# Designing a nanobody against a replication initiation protein

The target was a replication initiation protein from Pseudomonadota, or possibly one domain of it: DDLHFGVRIAGKERAILAKYIQFNQPHAMFWLGFDVDRIGAAIDWSDRNAPAPTLTITNPENGHAHLLYALKTSVRTAPNGKMKPLKYAAAVENALRKKLGADTGYSGLICKNPNHCHWKIAVWQ

The starting binder was a nanobody of 124 residues: QVQLVESGGGLVQPGGSLRLSCVASGFTSSELEILVMGWFRQAPGKEREGLSLIYINGDGSTSYSDSVKGRFTISRDNAKNTVYLQMNSLKPEDTAVYYCVAEVLINLRGGHYWGQGTQVTVSS

The predicted pose of the binder on its target:
């Protein structure tokens, strides 16, 4: 099933209402996503010498956030994809995760839906 | 110019209380909207950590870190761009420089501003 548009259980209008969505396509990476489980996650990335995220999506109840970074060029993630771009993307992802102090257990498959009214959104880029 | 100024820090004994204030000025442009205000702190040798946030644009939701939940209370003066942090049951571990922060939109783009900080020292 393709989860990158939010759901396989509802139509497009219901997918907009879903609290969590898949933010990359199944075979291509357009975004690097990070889960920062500390209050002020949407703010303190600059203290850590991290680049500004493209988008921050914050839970107002606890201040935890997903930080999304748009890639200029997508990276093929299918099993037959090219290894060199995949290794480069993984290295960038690992370095940025360390800079942000982001959750190492985060899969990077699902993020908070920026269109859902529960979350607080900031576009930095 | 946009400016955040903290006050209310000082020396207090364990178990005591302090109330910090943060006054925001220069936030008068129609193109600038304050979304969130709140408090961070930084102890010597540590990274700056978030303590509490209050959502100015919206329903006034508040959030707290686990380390201060139940002891600290964030509040806002609706007539002013001022937020407060009431700190009760202070512990030596709360010793730090406390910073006010504001997250804003400027022409629909995110930005944030920090205050200069105010020292809080909890010692017997």
């Amino acid at each position: 099933d393709d989860l990158h548009f939010g759901v396989r259980i509802a139509g497009k209008e219901r997918a907009i209402l879903a609290k969590y969505i898949q933010f990359n396509q199944p075979h291509a990476m357009f975004w690097l996503g990070f889960d920062v489980d500390r209050i002020g996650a949407a703010i303190d990335w600059s203290d850590r010498n991290a680049p500004a995220p493209t988008l921050t999506i914050t839970n107002p109840e606890n201040g935890h956030a997903h930080l999304l970074y748009a890639l200029k060029t997508s990276v093929r993630t299918a099993p037959n994809g090219k290894m060199k771009p995949l290794k480069y993307a993984a290295a960038v992802e690992n370095a940025l995760r360390k800079k942000l102090g982001a959750d190492t257990g985060y899969s990077g498959l699902i993020c908070k839906n920026p269109n859902h009214c529960h979350w607080k959104i900031a576009v930095w880029q | 110019q946009v400016q955040l100024v903290e006050s209310g820090g000082g020396l207090v004994q364990p178990g005591g209380s302090l109330r910090l204030s943060c006054v925001a000025s220069g936030f008068t442009s129609s193109e600038l909207e304050i979304l969130v205000m709140g408090w961070f702190r930084q102890a010597p040798g540590k990274e700056r950590e978030g303590l509490s946030l209050i959502y100015i644009n919206g329903d006034g939701s508040t959030s707290y870190s686990d380390s201060v939940k139940g002891r600290f209370t964030i509040s806002r003066d609706n007539a002013k761009n001022t937020v407060y942090l009431q700190m009760n049951s202070l512990k030596p571990e709360d010793t730090a420089v406390y910073y006010c922060v504001a997250e804003v939109l400027i022409n629909l783009r995110g930005g944030h501003y920090w205050g200069q900080g105010t020292q809080v020292t909890v010692s017997s």

Residues are numbered sequentially along each chain, not by an antibody scheme. All structures and binding outcomes were computed rather than measured.

The target site comprised a short helix and its flanks (Ile39 to Arg48), a stretch around Pro60, and the terminal segment from Lys120 to Gln125. The nanobody's CDR2 loop lay against the Pro60 region, while CDR3 reached target Ile43 and Trp124. Framework residues Glu47 and Arg48 formed salt bridges with target Arg48 and Asp47, respectively. Each mutant was made from, and compared with, the best design so far, called the incumbent.

## 1. His112 to Trp

For His112 to Trp in CDR3, the predicted verdict on binding was strongly unfavorable. Histidine had rested against target Ile43, Trp45 and Trp124 and hydrogen-bonded to Ser46. The mutant could not be placed reliably, perhaps because the larger indole did not fit there, and it was discarded.

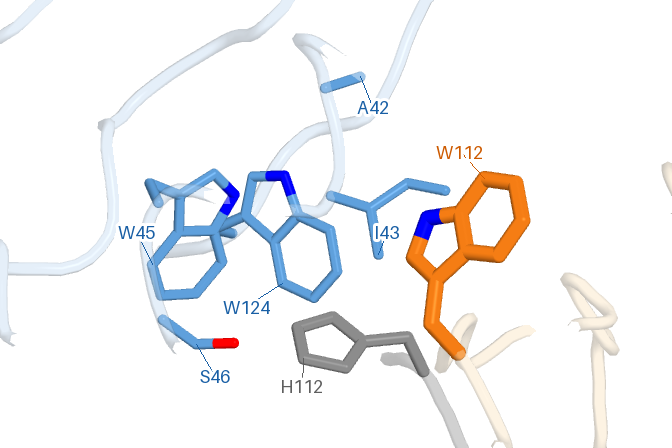
His112 to Trp near target Ile43, Trp45, Ser46 and Trp124, with the old side chain gray, the new one orange and target residues blue. Dashes in these pictures mark polar contacts in a single prediction; only those that persist from model to model count as bonds in the text.

## 2. Tyr55 to Asn, Ser61 to Leu, Gly111 to Val and His112 to Leu

These four mutations gave a large loss in predicted binding relative to the incumbent. They removed the Tyr55 ring from target Pro60 and Lys120, and the His112 hydrogen bond from target Ser46. Binder Ser61 and Gly111 had been peripheral. No dependable complex emerged, and no single mutation could be blamed.

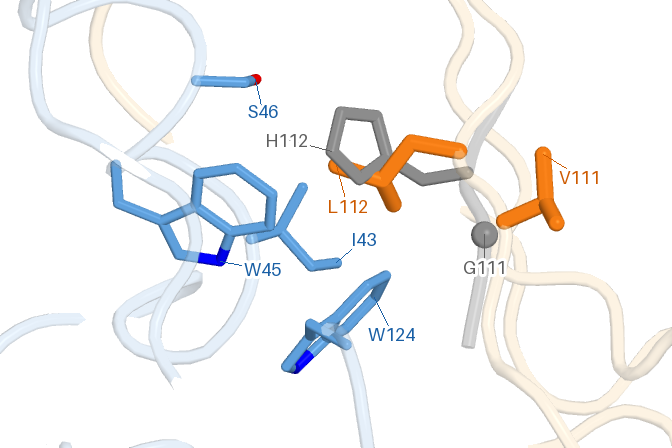
His112 to Leu and Gly111 to Val near target Ile43, Trp45, Ser46 and Trp124.

## 3. Gly110 to Tyr

Put simply, Gly110 to Tyr was predicted to make the binder hold more tightly. This CDR3 glycine had offered only a backbone hydrogen bond to target Val123. Tyrosine lay against target Ala122, Val123 and Trp124, probably burying more nonpolar surface. Binder Ser65 also reached target Ile39, and His112 moved its hydrogen bond from target Ser46 to the Ile43 backbone. The mutant became the incumbent.

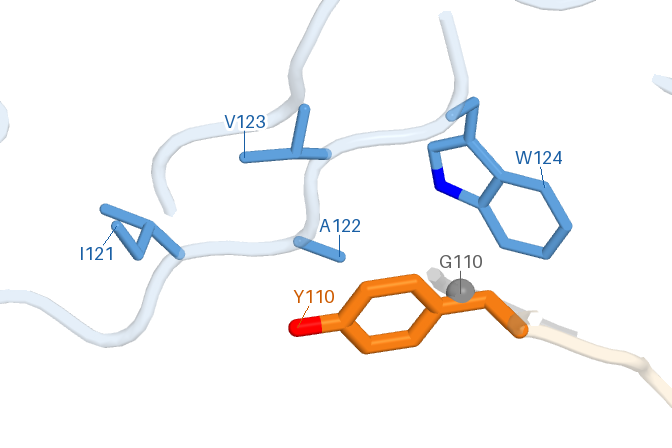
Gly110 to Tyr beside target Ile121 through Trp124.

## 4. Tyr55 to Leu

For Tyr55 to Leu in CDR2, the computed verdict was strongly unfavorable. Tyrosine had covered target Pro60 and Lys120, whereas leucine yielded no convincing binding arrangement. Hydrophobicity alone seemed insufficient, perhaps because a flat aromatic face suits a proline ring and a lysine's hydrocarbon stem better.

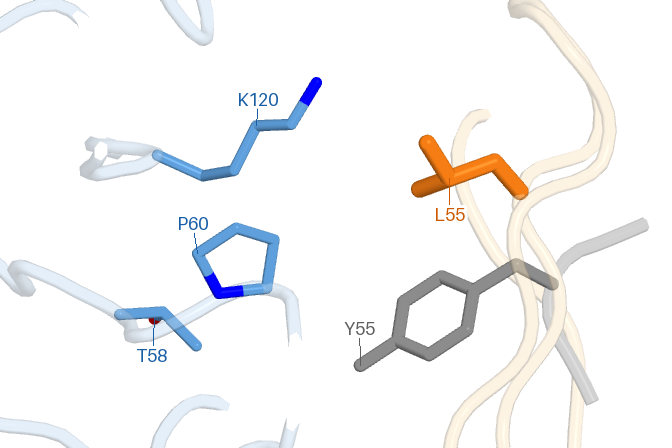
Tyr55 to Leu near target Thr58, Pro60 and Lys120.

## 5. Gly111 to Ile

When Gly111 to Ile was modelled, the result was a loss of binding relative to the incumbent. Like glycine, isoleucine only grazed target Trp124, while neighboring Tyr110 lost contact with target Val123. The branched side chain may have disturbed CDR3 without adding useful packing.

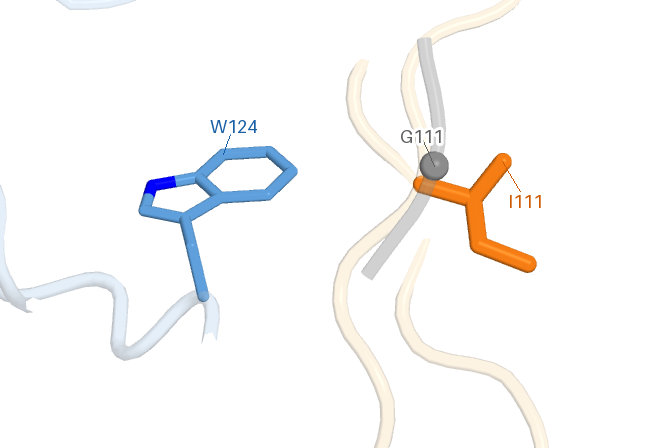
Gly111 to Ile beside target Trp124.

## 6. Leu53 to Lys

Leu53 to Lys was predicted to make the binder stick far less tightly. This CDR2 leucine had made a hydrophobic contact with target Ile39, and the mutant found no reliable placement. A plausible cause was the cost of stripping water from a charged group beside nonpolar surface.

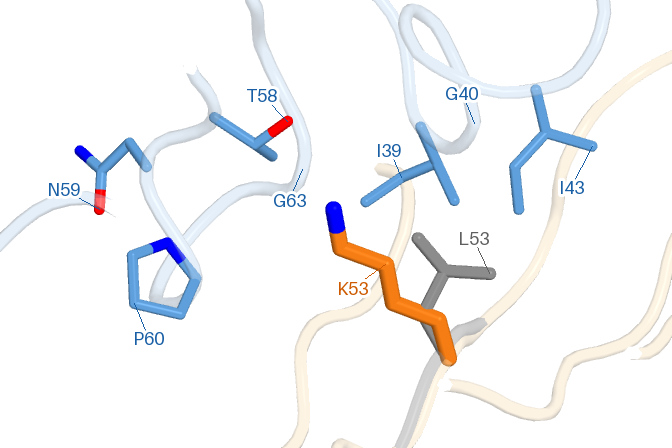
Leu53 to Lys, superimposed on the incumbent's pose, near target Ile39, Gly40, Ile43 and Pro60.

## 7. Tyr55 to Trp, Asn57 to Asp, Gly111 to Ser and His112 to Pro

For these four mutations together, the predicted verdict was favorable, and all were carried forward. Trp55 kept the contacts with target Pro60 and Lys120, reached Thr58 and hydrogen-bonded to the Pro60 backbone. Where Asn57 had lacked a steady partner, negatively charged Asp57 formed a salt bridge and a backbone hydrogen bond with target Lys120.

In CDR3, Pro112 gave up histidine's hydrogen bond but nestled among target Ile43, Trp45, Ser46 and Trp124, while Ser111 remained marginal. Binder Phe40 gained contact with target Ile43 as Trp114 lost it. Broader packing, charge pairing and a stiffer loop could each have helped, but none was isolated.

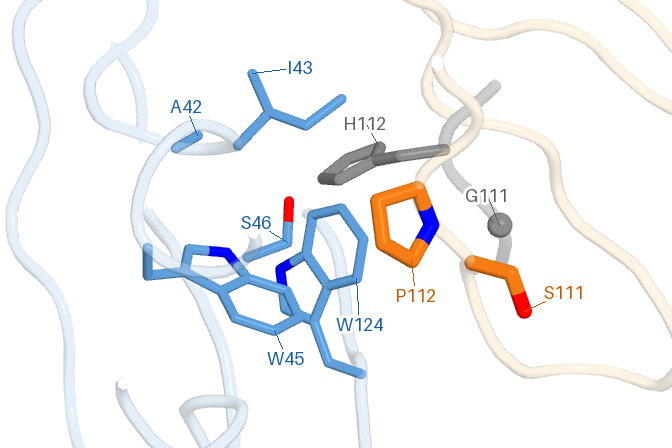
His112 to Pro and Gly111 to Ser near target Ile43, Trp45, Ser46 and Trp124.

## 8. Glu103 to Ala

Modelling Glu103 to Ala showed a gain in binding, and this mutant became the incumbent. Glutamate had touched target Ile43 and Trp124, and alanine retained only the latter. Binder Leu35 now met target Ala122 and Arg109 met target Trp124, although Trp55 lost its hydrogen bond and Tyr110 its packing against target Val123. Removing a charge from nonpolar surroundings probably outweighed those losses.

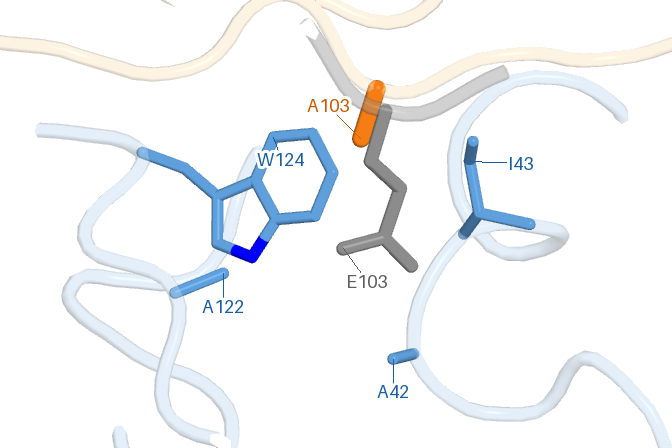
Glu103 to Ala near target Ala42, Ile43, Ala122 and Trp124.

## 9. Trp55 to Thr

In short, Trp55 to Thr was predicted to loosen binding. Tryptophan had spanned target Thr58, Pro60 and Lys120, but threonine scarcely reached Lys120. Binder Leu35, Leu53 and Ala103 also lost contacts, suggesting that the large ring helped seat the wider interface.

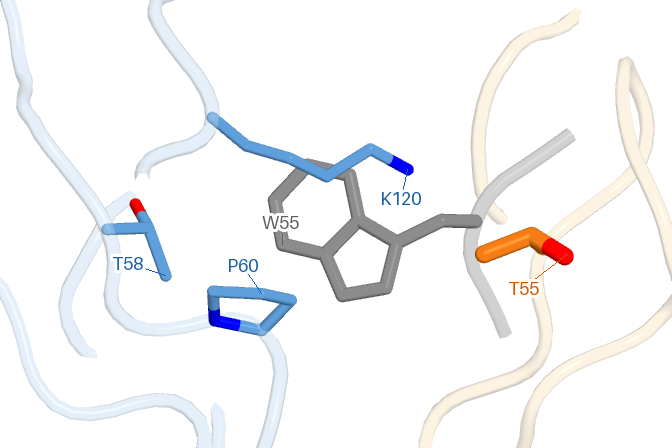
Trp55 to Thr near target Thr58, Pro60 and Lys120.

## 10. Asp57 to Tyr

For Asp57 to Tyr, the computed verdict was neutral, and the incumbent stayed. The salt bridge to target Lys120 gave way to a glancing contact. That ion pair apparently contributed little, as often happens when water competes for both charges.

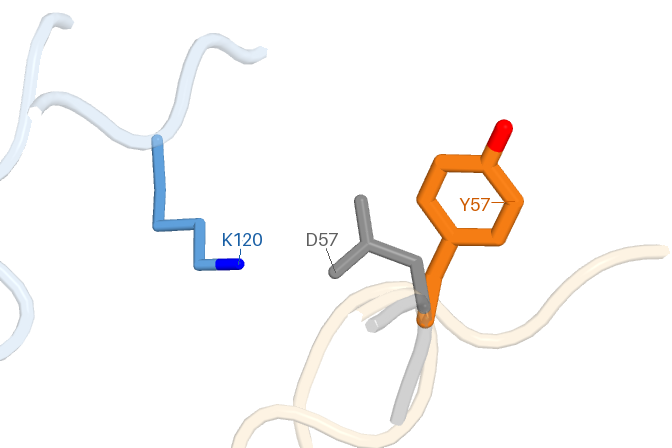
Asp57 to Tyr beside target Lys120.

## 11. Trp55 to Tyr, Val104 to Leu, Tyr110 to Gly and Pro112 to Asn

This combination produced a large loss in predicted binding. Tyr55 fell short of target Thr58, and Gly110 kept the backbone hydrogen bond to target Val123 but lost the packing against Ala122 and Trp124. Binder position 104 had no steady partner before or after. Asn112 hydrogen-bonded to target Ser46 and the Ile43 backbone but left Trp45. The added hydrogen bonds apparently could not offset the lost packing.

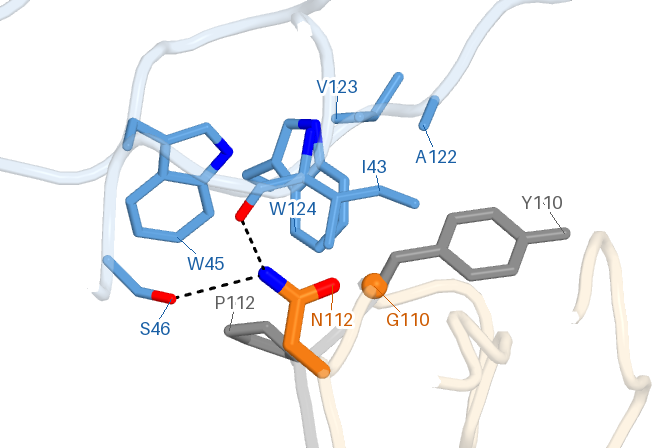
Pro112 to Asn and Tyr110 to Gly near target Ile43, Ser46, Ala122 and Trp124.

## 12. Trp55 to Tyr, Arg109 to Tyr, Ser111 to Lys and Pro112 to Asn

Together, these mutations were predicted to weaken the binder's hold. Tyr55 and Asn112 again gave up target Thr58 and Trp45, respectively. Tyr109 added target Val123 to arginine's contacts with Trp124 and Gln125, while Lys111 stayed peripheral. The loss was smaller than in mutant 11, possibly because Tyr110 remained, though other positions also differed.

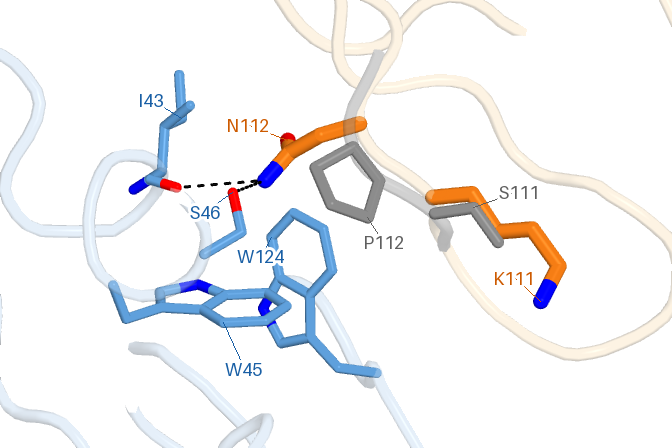
Pro112 to Asn and Ser111 to Lys near target Ile43, Trp45, Ser46 and Trp124.

## 13. Tyr110 to Leu

For Tyr110 to Leu, the predicted verdict was neutral, so tyrosine was retained. Leucine still covered target Ala122 and Trp124, although the backbone hydrogen bond to Val123 and the contacts of binder Arg109 disappeared. Nonpolar bulk seemed to matter more here than aromaticity.

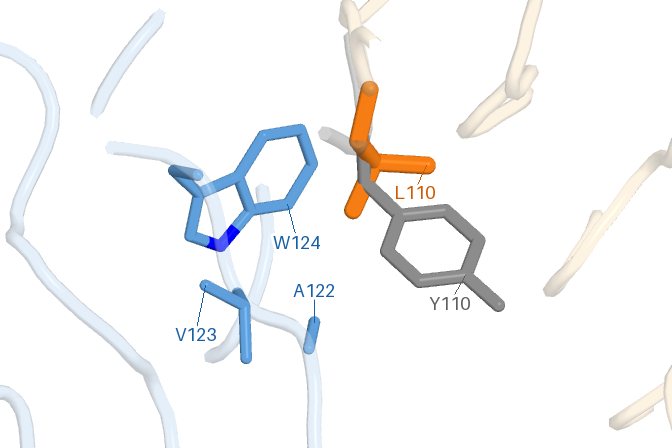
Tyr110 to Leu beside target Ala122, Val123 and Trp124.

## 14. Leu53 to Arg, Asp57 to Asn, Thr62 to Glu and Tyr110 to Asn

Computed binding for this mutant fell far below the incumbent's, and no trustworthy complex was obtained. A charge replaced the leucine beside target Gly40, and a polar amide replaced the ring against target Ala122 and Trp124. The Asp57 salt bridge was also removed, while Thr62 had only brushed target Pro60 and Glu61. Arg53 was a plausible cause, given mutant 6, but was not tested alone.

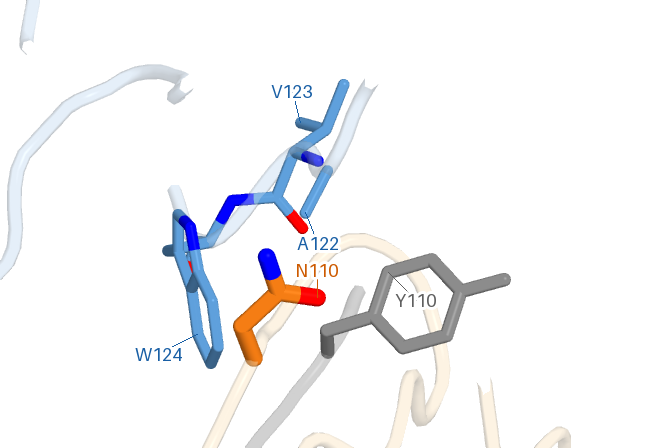
Tyr110 to Asn, superimposed on the incumbent's pose, beside target Ala122, Val123 and Trp124.

## 15. Trp55 to Tyr, Asp57 to Asn, Tyr110 to Gly and Pro112 to His

Restoring these four starting residues was predicted to make the binder stick much less tightly. Position 55 lost target Thr58, position 57 its salt bridge to target Lys120, and position 110 its side-chain packing. His112 recovered its hydrogen bond to target Ser46, but the incumbent's residues were evidently preferred as a group.

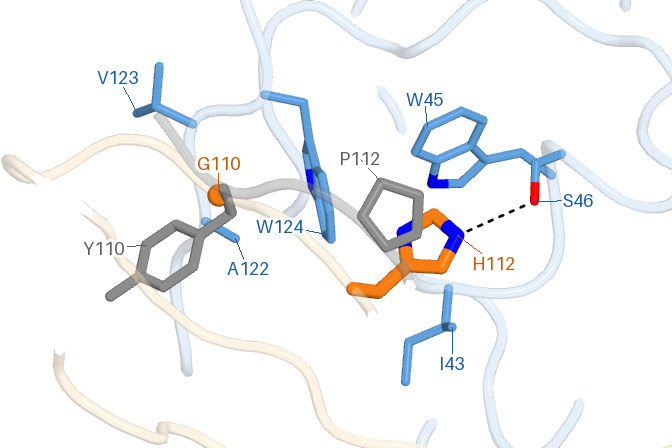
Pro112 to His and Tyr110 to Gly near target Ile43, Ser46, Ala122 and Trp124.

## 16. Val36 to Tyr, Ser61 to Thr, Ala103 to Gln and Tyr110 to Pro

For this set, the predicted verdict was strongly unfavorable. Tyr36 newly reached target Ile43, Thr61 settled against target Pro60, and Gln103 still touched target Trp124, but binder Leu35, Leu53 and Arg109 each lost packing. Pro110 lay along target Ala122 through Trp124 without the backbone hydrogen bond to Val123. Because Leu110 had shed that bond harmlessly, its loss was an insufficient explanation. Loop distortion or crowding may have contributed.

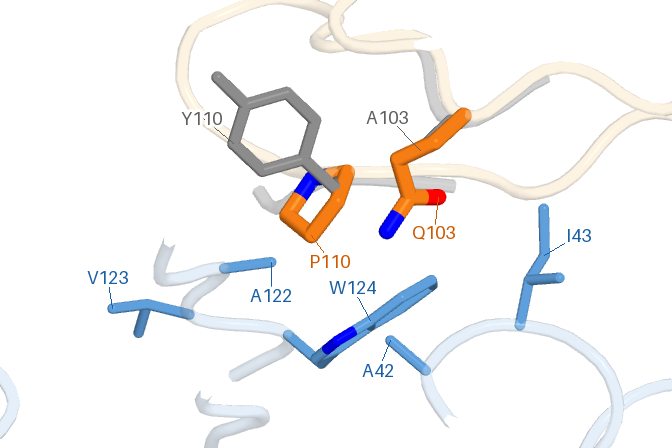
Tyr110 to Pro and Ala103 to Gln near target Ile43, Ala122, Val123 and Trp124.

## The final design and the target's preferences

The best design overall was mutant 8: QVQLVESGGGLVQPGGSLRLSCVASGFTSSELEILVMGWFRQAPGKEREGLSLIWIDGDGSTSYSDSVKGRFTISRDNAKNTVYLQMNSLKPEDTAVYYCVAAVLINLRYSPYWGQGTQVTVSS

It carried Tyr55 to Trp, Asn57 to Asp, Glu103 to Ala, Gly110 to Tyr, Gly111 to Ser and His112 to Pro. Its predicted binding was far better than the starting design's, and its interface was modelled with confidence.

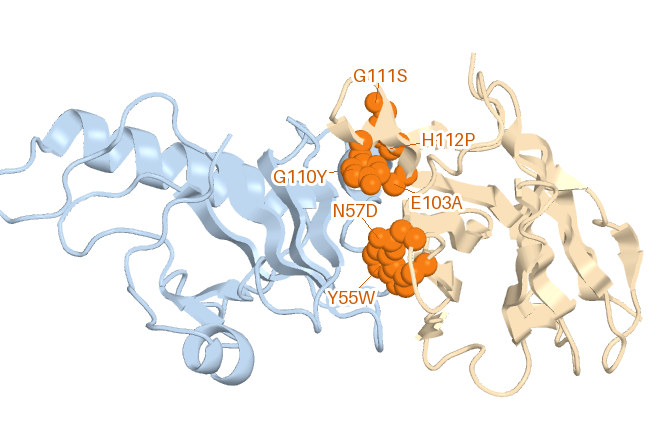
The final complex, with the target pale blue, the binder pale orange and the mutated side chains as orange spheres.

The predictions favored a large aromatic residue at binder position 55, against target Pro60 and Lys120, and tyrosine or leucine at 110, against target Ala122 and Trp124. They preferred small, uncharged alanine to glutamate at 103, and nonpolar leucine at 53. Proline suited 112, beside target Ile43 and Trp45, though it was introduced only in combination, while the salt bridge from 57 appeared optional. Framework Phe40, Glu47 and Arg48, never varied, supported the interface around the target helix.

The predictions disfavored a positive charge at binder position 53, smaller nonaromatic residues at 55, isoleucine at 111 and tryptophan at 112. Overall, they favored well-fitted nonpolar packing over extra hydrogen bonds gained at its expense.